User: The target is dUTP diphosphatase from Faecalibaculum rodentium: MILDKEEFTSKWSHMLDVQENLDKQIRQEYGITYTDMYNRNYYSYALMYLLGELSHELKAYWPWHEKTVEPVDMMKVKDKFIDCLQIILSWQNATWERVVETNYGLYQPVIKAWNAYRRDESTTVPMAARYVNGIPKWCGFSYVEPPVGAIIRLMNGLGFNIEEVYNAYVTKNRINHERQDNGY

The starting minibinder is: SRAEETLRELLDEYSVLDVTEAIREAVSKMSRDDLLELFLVAYNEFKSSGDKDRREIALQVAKGAHRRLEVKFGLDAVPHEVLDIARARRQ

Co-folded model of the target and the binder:
């Protein structure tokens, strides 16, 4: 099956690790913790801002905004989607730490993503109307937990599969690859 | 135990910034039972250590063990009952 659980969970887990490495550098350099990010709602602010940029690239705005609307550039759409994904991954890593630190439960970021991915039968039917309708619906995401289901529905509605998302994410975040390649 | 030796090595030989790859390598070789023990001993180190860097490395080890359990073994890889018992001893 093209939606192999092991393939998906391995790719999602690797993206979480890549994001953790980037976030660790920021935490060390600036003295900012995941708890600070939560207490200031920075994940929610960042995601709302980036969703606005994504909506702009999708031309999902009012009809009289522009006299001549250029065609949607799906390369720019994918790039802005990856920006949104980066926030979700960082938020998942922070949620794991918060849950472990404060209430002794466990947050399961990889399994949450897999369960959302496998349940969306629309992954095989990309539709412009669908993703336009989806953006407003999940703008009310939870400030406590990352809206993983919403980001995966957006991914599928835009017609992106996990392999191309993973490759775009890794390419965009080459800092971790450069460090691995340099072995230092 | 293997888990305790692995945790000690990671704490003693790596910094916060360079431990991630070593964690991935270590957990990729471990059985389900070793991963569960690694999670628990790393969590206990995180809660008990007074050293900031050791606490952070221990937390990252626990995260890596759990993440491996998620990928290989699914939703019931770390029984909440076991974790609750370990945490209750802290009281």
């Amino acid at each position: 099956m093209i939606l192999d659980k092991e393939e998906f969970t391995s790719k999602w887990s690797h993206m979480l690790d890549v994001q953790e490495n980037l976030d660790k550098q920021i935490r060390q350099e600036y003295g900012i913790t995941y708890t600070d990010m939560y207490n200031r709602n920075y994940y929610s602010y960042a995601l709302m801002y980036l969703l606005g940029e994504l909506s702009h690239e999708l031309k999902a705005y009012w009809p009289w905004h522009e006299k001549t609307v250029e065609p949607v550039d799906m390369m720019k759409v994918k790039d802005k989607f990856i920006d949104c994904l980066q926030i979700i991954l960082s938020w998942q890593n922070a949620t794991w730490e918060r849950v472990v630190e404060t209430n002794y439960g466990l947050y399961q970021p990889v399994i949450k993503a897999w369960n959302a991915y496998r349940r969306d039968e629309s992954t095989t039917v990309p539709m412009a109307a669908r993703y336009v309708n989806g953006i407003p619906k999940w703008c009310g995401f939870s400030y406590v937990e990352p809206p993983v289901g919403a980001i995966i529905r957006l991914m599928n509605g835009l017609g992106f599969n996990i392999e191309e998302v993973y490759n775009a994410y890794v390419t965009k975040n080459r800092i971790n690859h450069e460090r691995q390649d340099n072995g230092y | 135990s293997r888990a305790e030796e692995t945790l000690r090595e990671l704490l003693d030989e790596y910094s916060v910034l360079d431990v991630t790859e070593a964690i991935r390598e270590a957990v990729s070789k471990m059985s389900r039972d070793d991963l569960l023990e690694l999670f628990l001993v790393a969590y206990n180190e995180f809660k008990s250590s007074g050293d900031k860097d050791r606490r952070e490395i221990a937390l990252q080890v626990a995260k890596g063990a759990h993440r491996r359990l998620e990928v290989k073994f699914g939703l019931d890889a770390v029984p909440h009952e076991v974790l609750d018992i370990a945490r209750a001893r802290r009281q």

Reply: All structures and effects on binding described here are computed predictions, not laboratory measurements.

User: What does glutamate in place of the binder's Leu17 do?

Reply: It is predicted to destabilize the complex severely, so it is dropped. The loop leucine rests against the target's Lys24, Gln25 and Gln28, whereas glutamate only grazes that helix. Its negative charge may be unwelcome, since the same target helix carries Asp17 and Glu20.

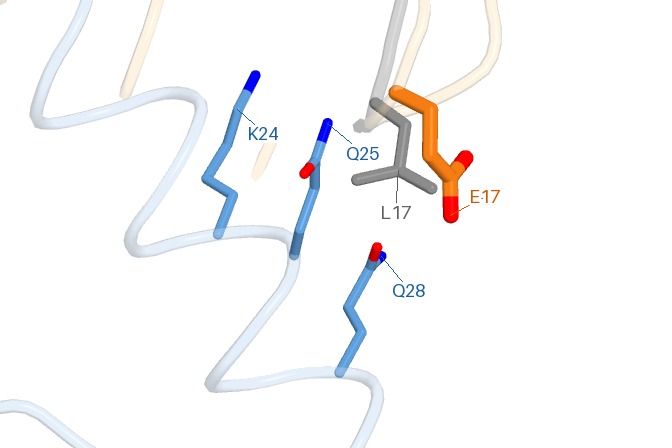
Glutamate in place of Leu17 near Lys24, Gln25 and Gln28, with the old side chain gray, the new one orange and target residues blue. Dashes in these pictures mark polar contacts in a single prediction; a bond that most other predictions lack is treated as absent in the text.

User: What about lysine in place of Arg32?

Reply: This design is expected to be a stronger binder and becomes the parent sequence. Neither side chain, in the binder's third helix, touches the target consistently, so the contacts do not explain the gain.

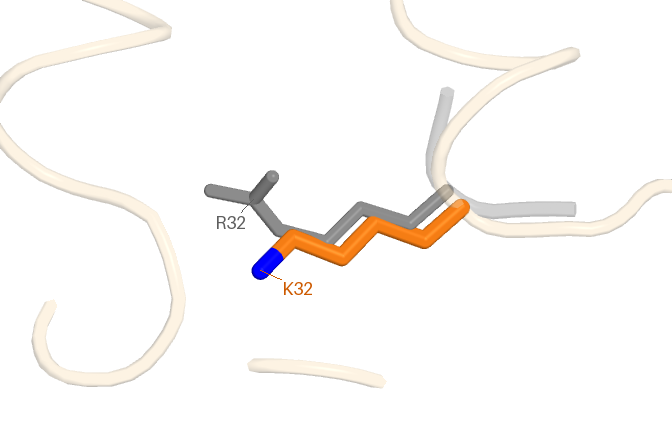
Lysine in place of Arg32, with no target residue close enough to show.

User: And glutamate in place of Leu75?

Reply: The edit is predicted to stabilize the complex and is carried forward. Leucine lies against the target's Gln108 and Ile111. Glutamate keeps the Ile111 contact and adds a backbone hydrogen bond to Gln108, while the binder's Lys72 reaches the target's Glu6. This loop position may suit a polar residue whose carbon stem can still cover isoleucine.

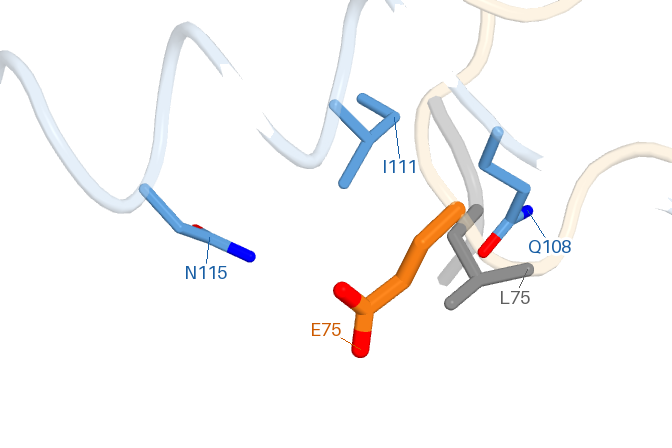
Glutamate in place of Leu75, beside the target's Gln108, Ile111 and Asn115.

User: How does asparagine in place of Gln60 fare?

Reply: Predicted binding is about the same, and the parent sequence stays. From the fourth helix, glutamine hydrogen-bonds to the target's Glu20 and Glu97. The shorter asparagine loses those bonds, suggesting that they add little overall.

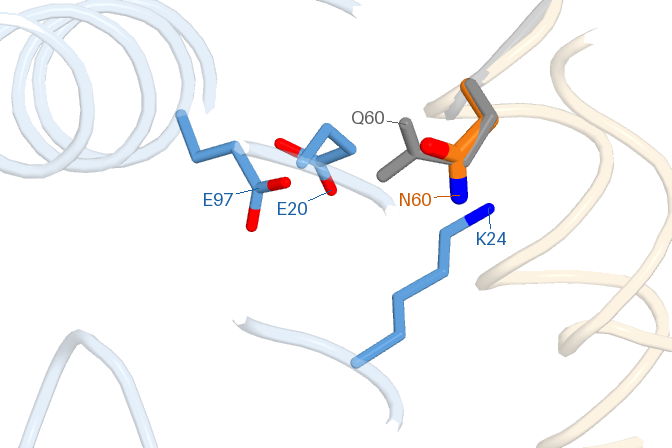
Asparagine in place of Gln60, with the target's Glu20, Lys24 and Glu97.

User: What follows from phenylalanine in place of Leu59?

Reply: The result is expected to be a much weaker binder and is discarded. Leucine, also in the fourth helix, sits against the target's Trp96 and Glu97; the ring reaches Val100 and Glu101 too. However, the binder's Lys63 loses its hydrogen bond to the backbone of the target's Asn93, and Lys72 leaves Glu6. The extra bulk probably disturbs how the helix sits.

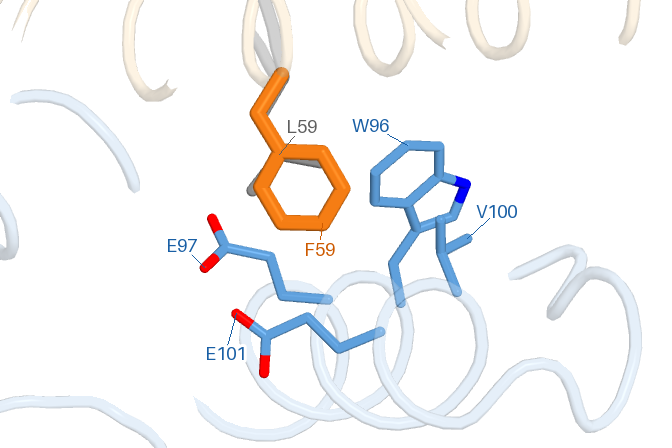
Phenylalanine in place of Leu59, facing the target's Trp96, Glu97, Val100 and Glu101.

User: What does glutamine in place of Leu17 change?

Reply: Expected strength is essentially unchanged, so leucine remains. Glutamine touches the target's Lys24 but gives up Gln25 and Gln28. It resembles glutamate without the charge, which points to charge as the problem in the first step.

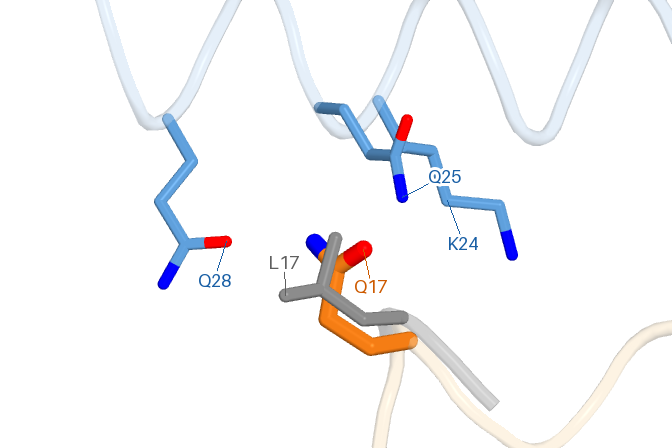
Glutamine in place of Leu17, near the target's Lys24, Gln25 and Gln28.

User: And tyrosine in place of Gly74?

Reply: That is predicted to destabilize the complex greatly and is not kept. The loop glycine only brushes the target's Lys5 and Ile111. Tyrosine leans on Lys5, but the binder's Thr20 and Arg24 lose close contact with the target's Asp17, and Lys72 with Glu6. The loop may need glycine's small size or backbone freedom.

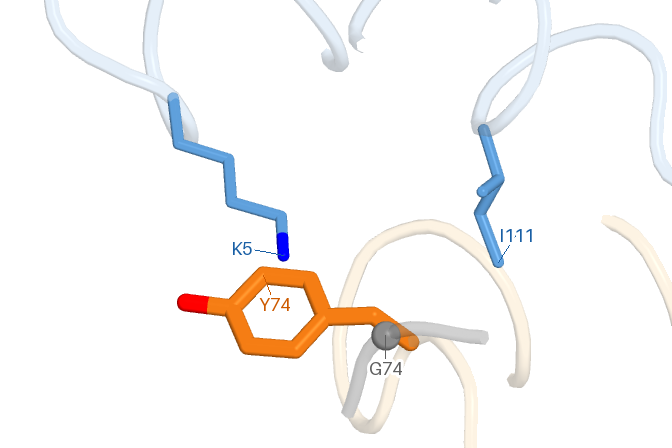
Tyrosine in place of Gly74, with the target's Lys5 and Ile111.

User: What comes of tyrosine in place of Arg87?

Reply: A stronger binder is expected, and this becomes the parent sequence. Arginine, in the fifth helix, scarcely reaches the target's Asn103. Tyrosine lies along the loop of Asn103, Tyr104 and Gly105 and hydrogen-bonds to the Gly105 backbone, while the binder's Tyr43 gains a bond to the backbone of the target's Val100. A flat ring plausibly covers this loop better than a flexible charged chain.

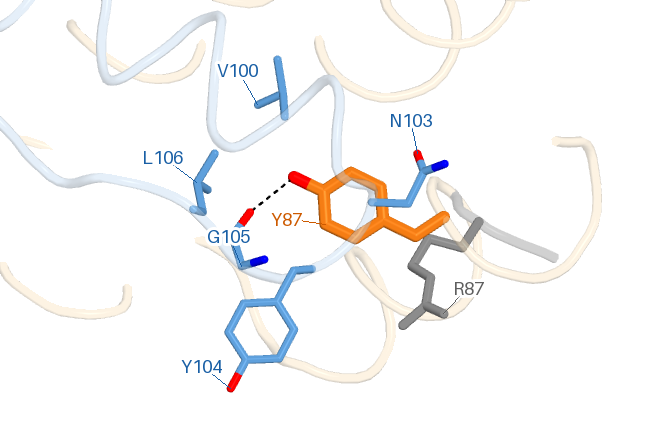
Tyrosine in place of Arg87, beside the target's Val100 and Asn103 through Leu106.

User: How about phenylalanine in place of Leu83?

Reply: The edit is predicted to destabilize the complex, so leucine stays. Leucine meets the target's Leu106, and phenylalanine adds Gly105. Yet Tyr87, a helical turn away, loses its Tyr104 contact and its hydrogen bond, and Tyr43 loses its bond to Val100. The larger ring seems to crowd its neighbors.

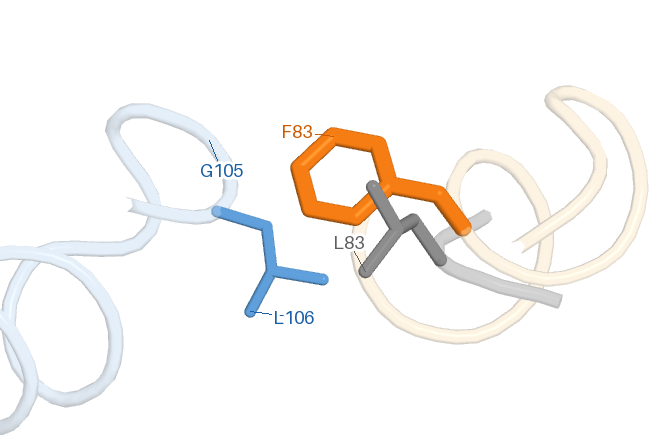
Phenylalanine in place of Leu83, next to the target's Gly105 and Leu106.

User: What happens with leucine in place of Gln60?

Reply: The predictions show no real difference, and glutamine is retained. Leucine still touches the target's Glu20 but cannot hydrogen-bond to it or Glu97. As with asparagine, those bonds appear dispensable.

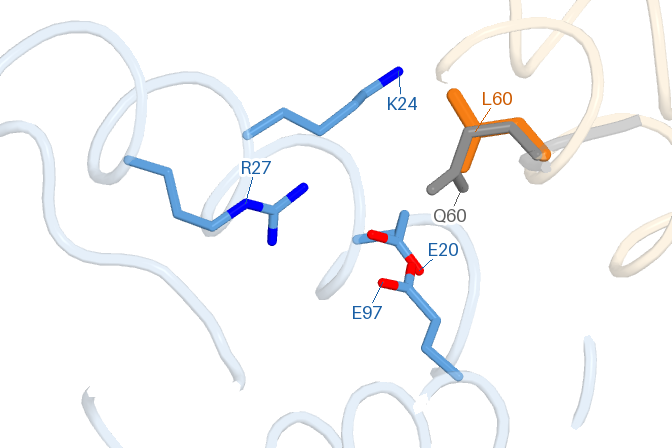
Leucine in place of Gln60, among the target's Glu20, Lys24, Arg27 and Glu97.

User: And serine in place of Ala77?

Reply: Predicted stability holds level, so the edit is set aside. Neither small residue makes lasting contact with the target from this loop.

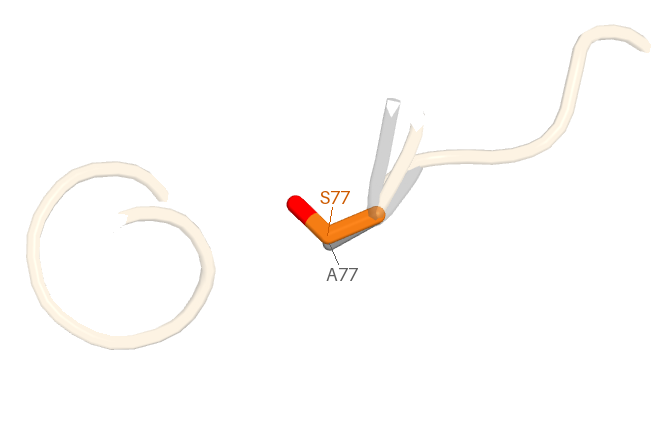
Serine in place of Ala77, with no target residue within drawing range.

User: What does phenylalanine in place of Tyr87 do?

Reply: It is expected to bind about as well, and the parent sequence keeps tyrosine. Phenylalanine loses the hydrogen bond to the target's Gly105 but covers the same loop and reaches Val100. The ring therefore seems to matter more than the hydroxyl.

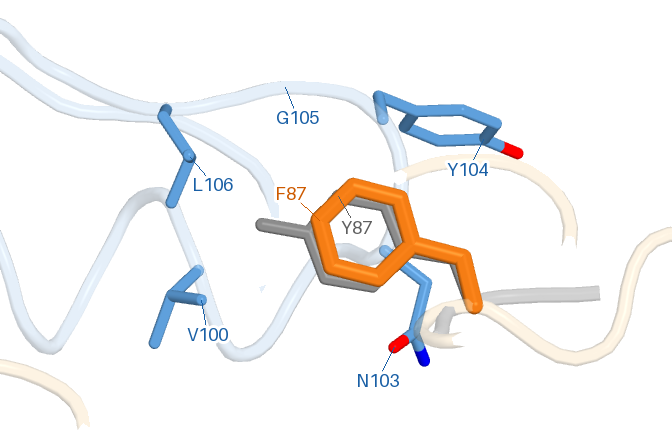
Phenylalanine in place of Tyr87, alongside the target's Val100 and Asn103 through Leu106.

User: How does valine in place of Leu17 compare?

Reply: No appreciable change is predicted, and it is not adopted. The shorter valine only skims the target's Asn21, Lys24 and Gln28, so leucine's closer fit looks nonessential.

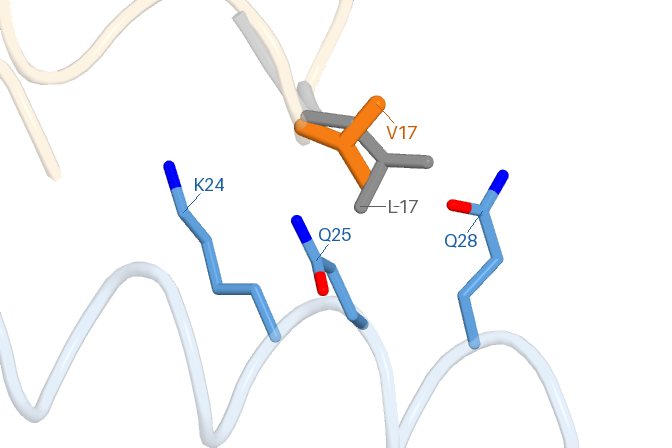
Valine in place of Leu17, opposite the target's Lys24, Gln25 and Gln28.

User: And phenylalanine in place of Leu17?

Reply: Expected binding is again similar, leaving leucine in place. The ring rests on the target's Gln25 and Gln28 and lets go of Lys24. This position apparently accepts uncharged residues of varied shape.

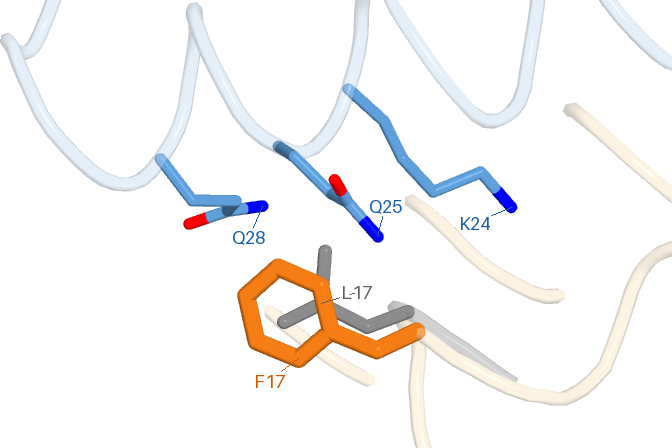
Phenylalanine in place of Leu17, by the target's Lys24, Gln25 and Gln28.

User: What is the effect of arginine in place of Phe39?

Reply: This is expected to be a far weaker binder and is rejected. Phenylalanine, in the third helix, contacts the target's Leu106, whereas arginine finds no lasting partner. The binder's Tyr43 also loses its hydrogen bonds to the target's Val100 and Asn103. A charged group likely suits this hydrophobic patch poorly.

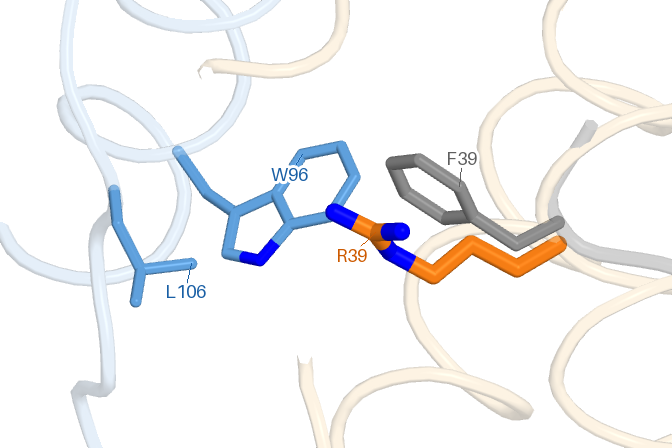
Arginine in place of Phe39, near the target's Trp96 and Leu106.

User: What about isoleucine in place of Val16?

Reply: The complex is predicted to be about equally stable, so valine stays. Both loop residues hydrogen-bond to the target's Lys24 through their backbone, and isoleucine's added contact with that lysine brings no evident benefit.

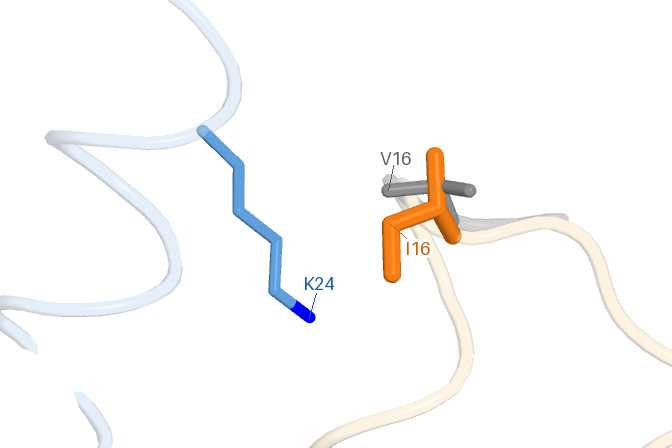
Isoleucine in place of Val16, beside the target's Lys24.

User: And alanine in place of Lys47?

Reply: Predicted binding hardly moves, and the parent sequence stands. Lysine, in the third helix, only glances off the target's Glu101 and Asn103, so alanine probably gives up little by losing touch.

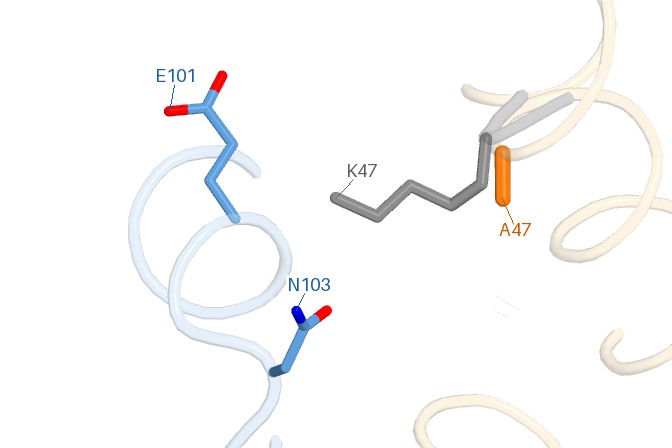
Alanine in place of Lys47, with the target's Glu101 and Asn103.

User: Which design is best overall?

Reply: It combines lysine in place of Arg32, glutamate in place of Leu75 and tyrosine in place of Arg87, and is expected to be a much stronger binder than the starting design.

Its sequence is: SRAEETLRELLDEYSVLDVTEAIREAVSKMSKDDLLELFLVAYNEFKSSGDKDRREIALQVAKGAHRRLEVKFGEDAVPHEVLDIAYARRQ

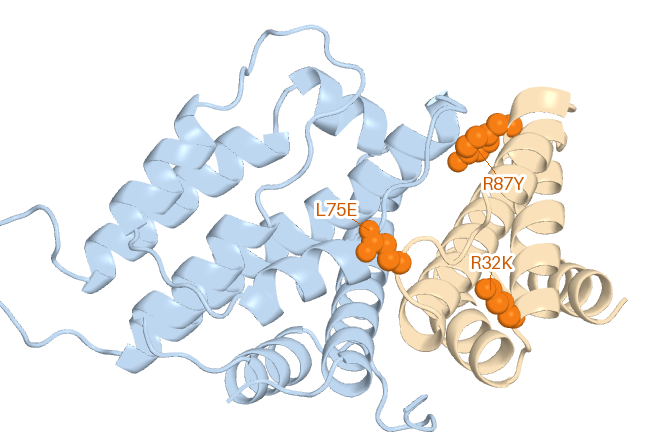
The final complex, with the target pale blue, the binder pale orange and the changed side chains as orange spheres.

User: What does this target want from a binder?

Reply: The predictions favor hydrophobic side chains at its Trp96 and Leu106, supplied by the binder's Leu59, Phe39 and Leu83, and an aromatic ring at position 87 over the target's Asn103 to Gly105 loop. They also prefer glutamate to leucine at 75 and, for reasons the contacts leave open, lysine to arginine at 32.

In the modelled interface, the binder's Arg24, Lys63 and Arg67 pair with the target's acidic Asp17, Glu20 and Glu97. The binder's His66 hydrogen-bonds to Trp96, and its Glu70 to the target's backbone at Val110 and Ile111, though no step edits these positions.

Binder positions 16, 47, 60 and 77 look tolerant, as does 17 with uncharged residues. The predictions argue against negative charge at 17, arginine at 39, and bulky rings at 59, 74 or 83, where new contacts come at the expense of existing ones.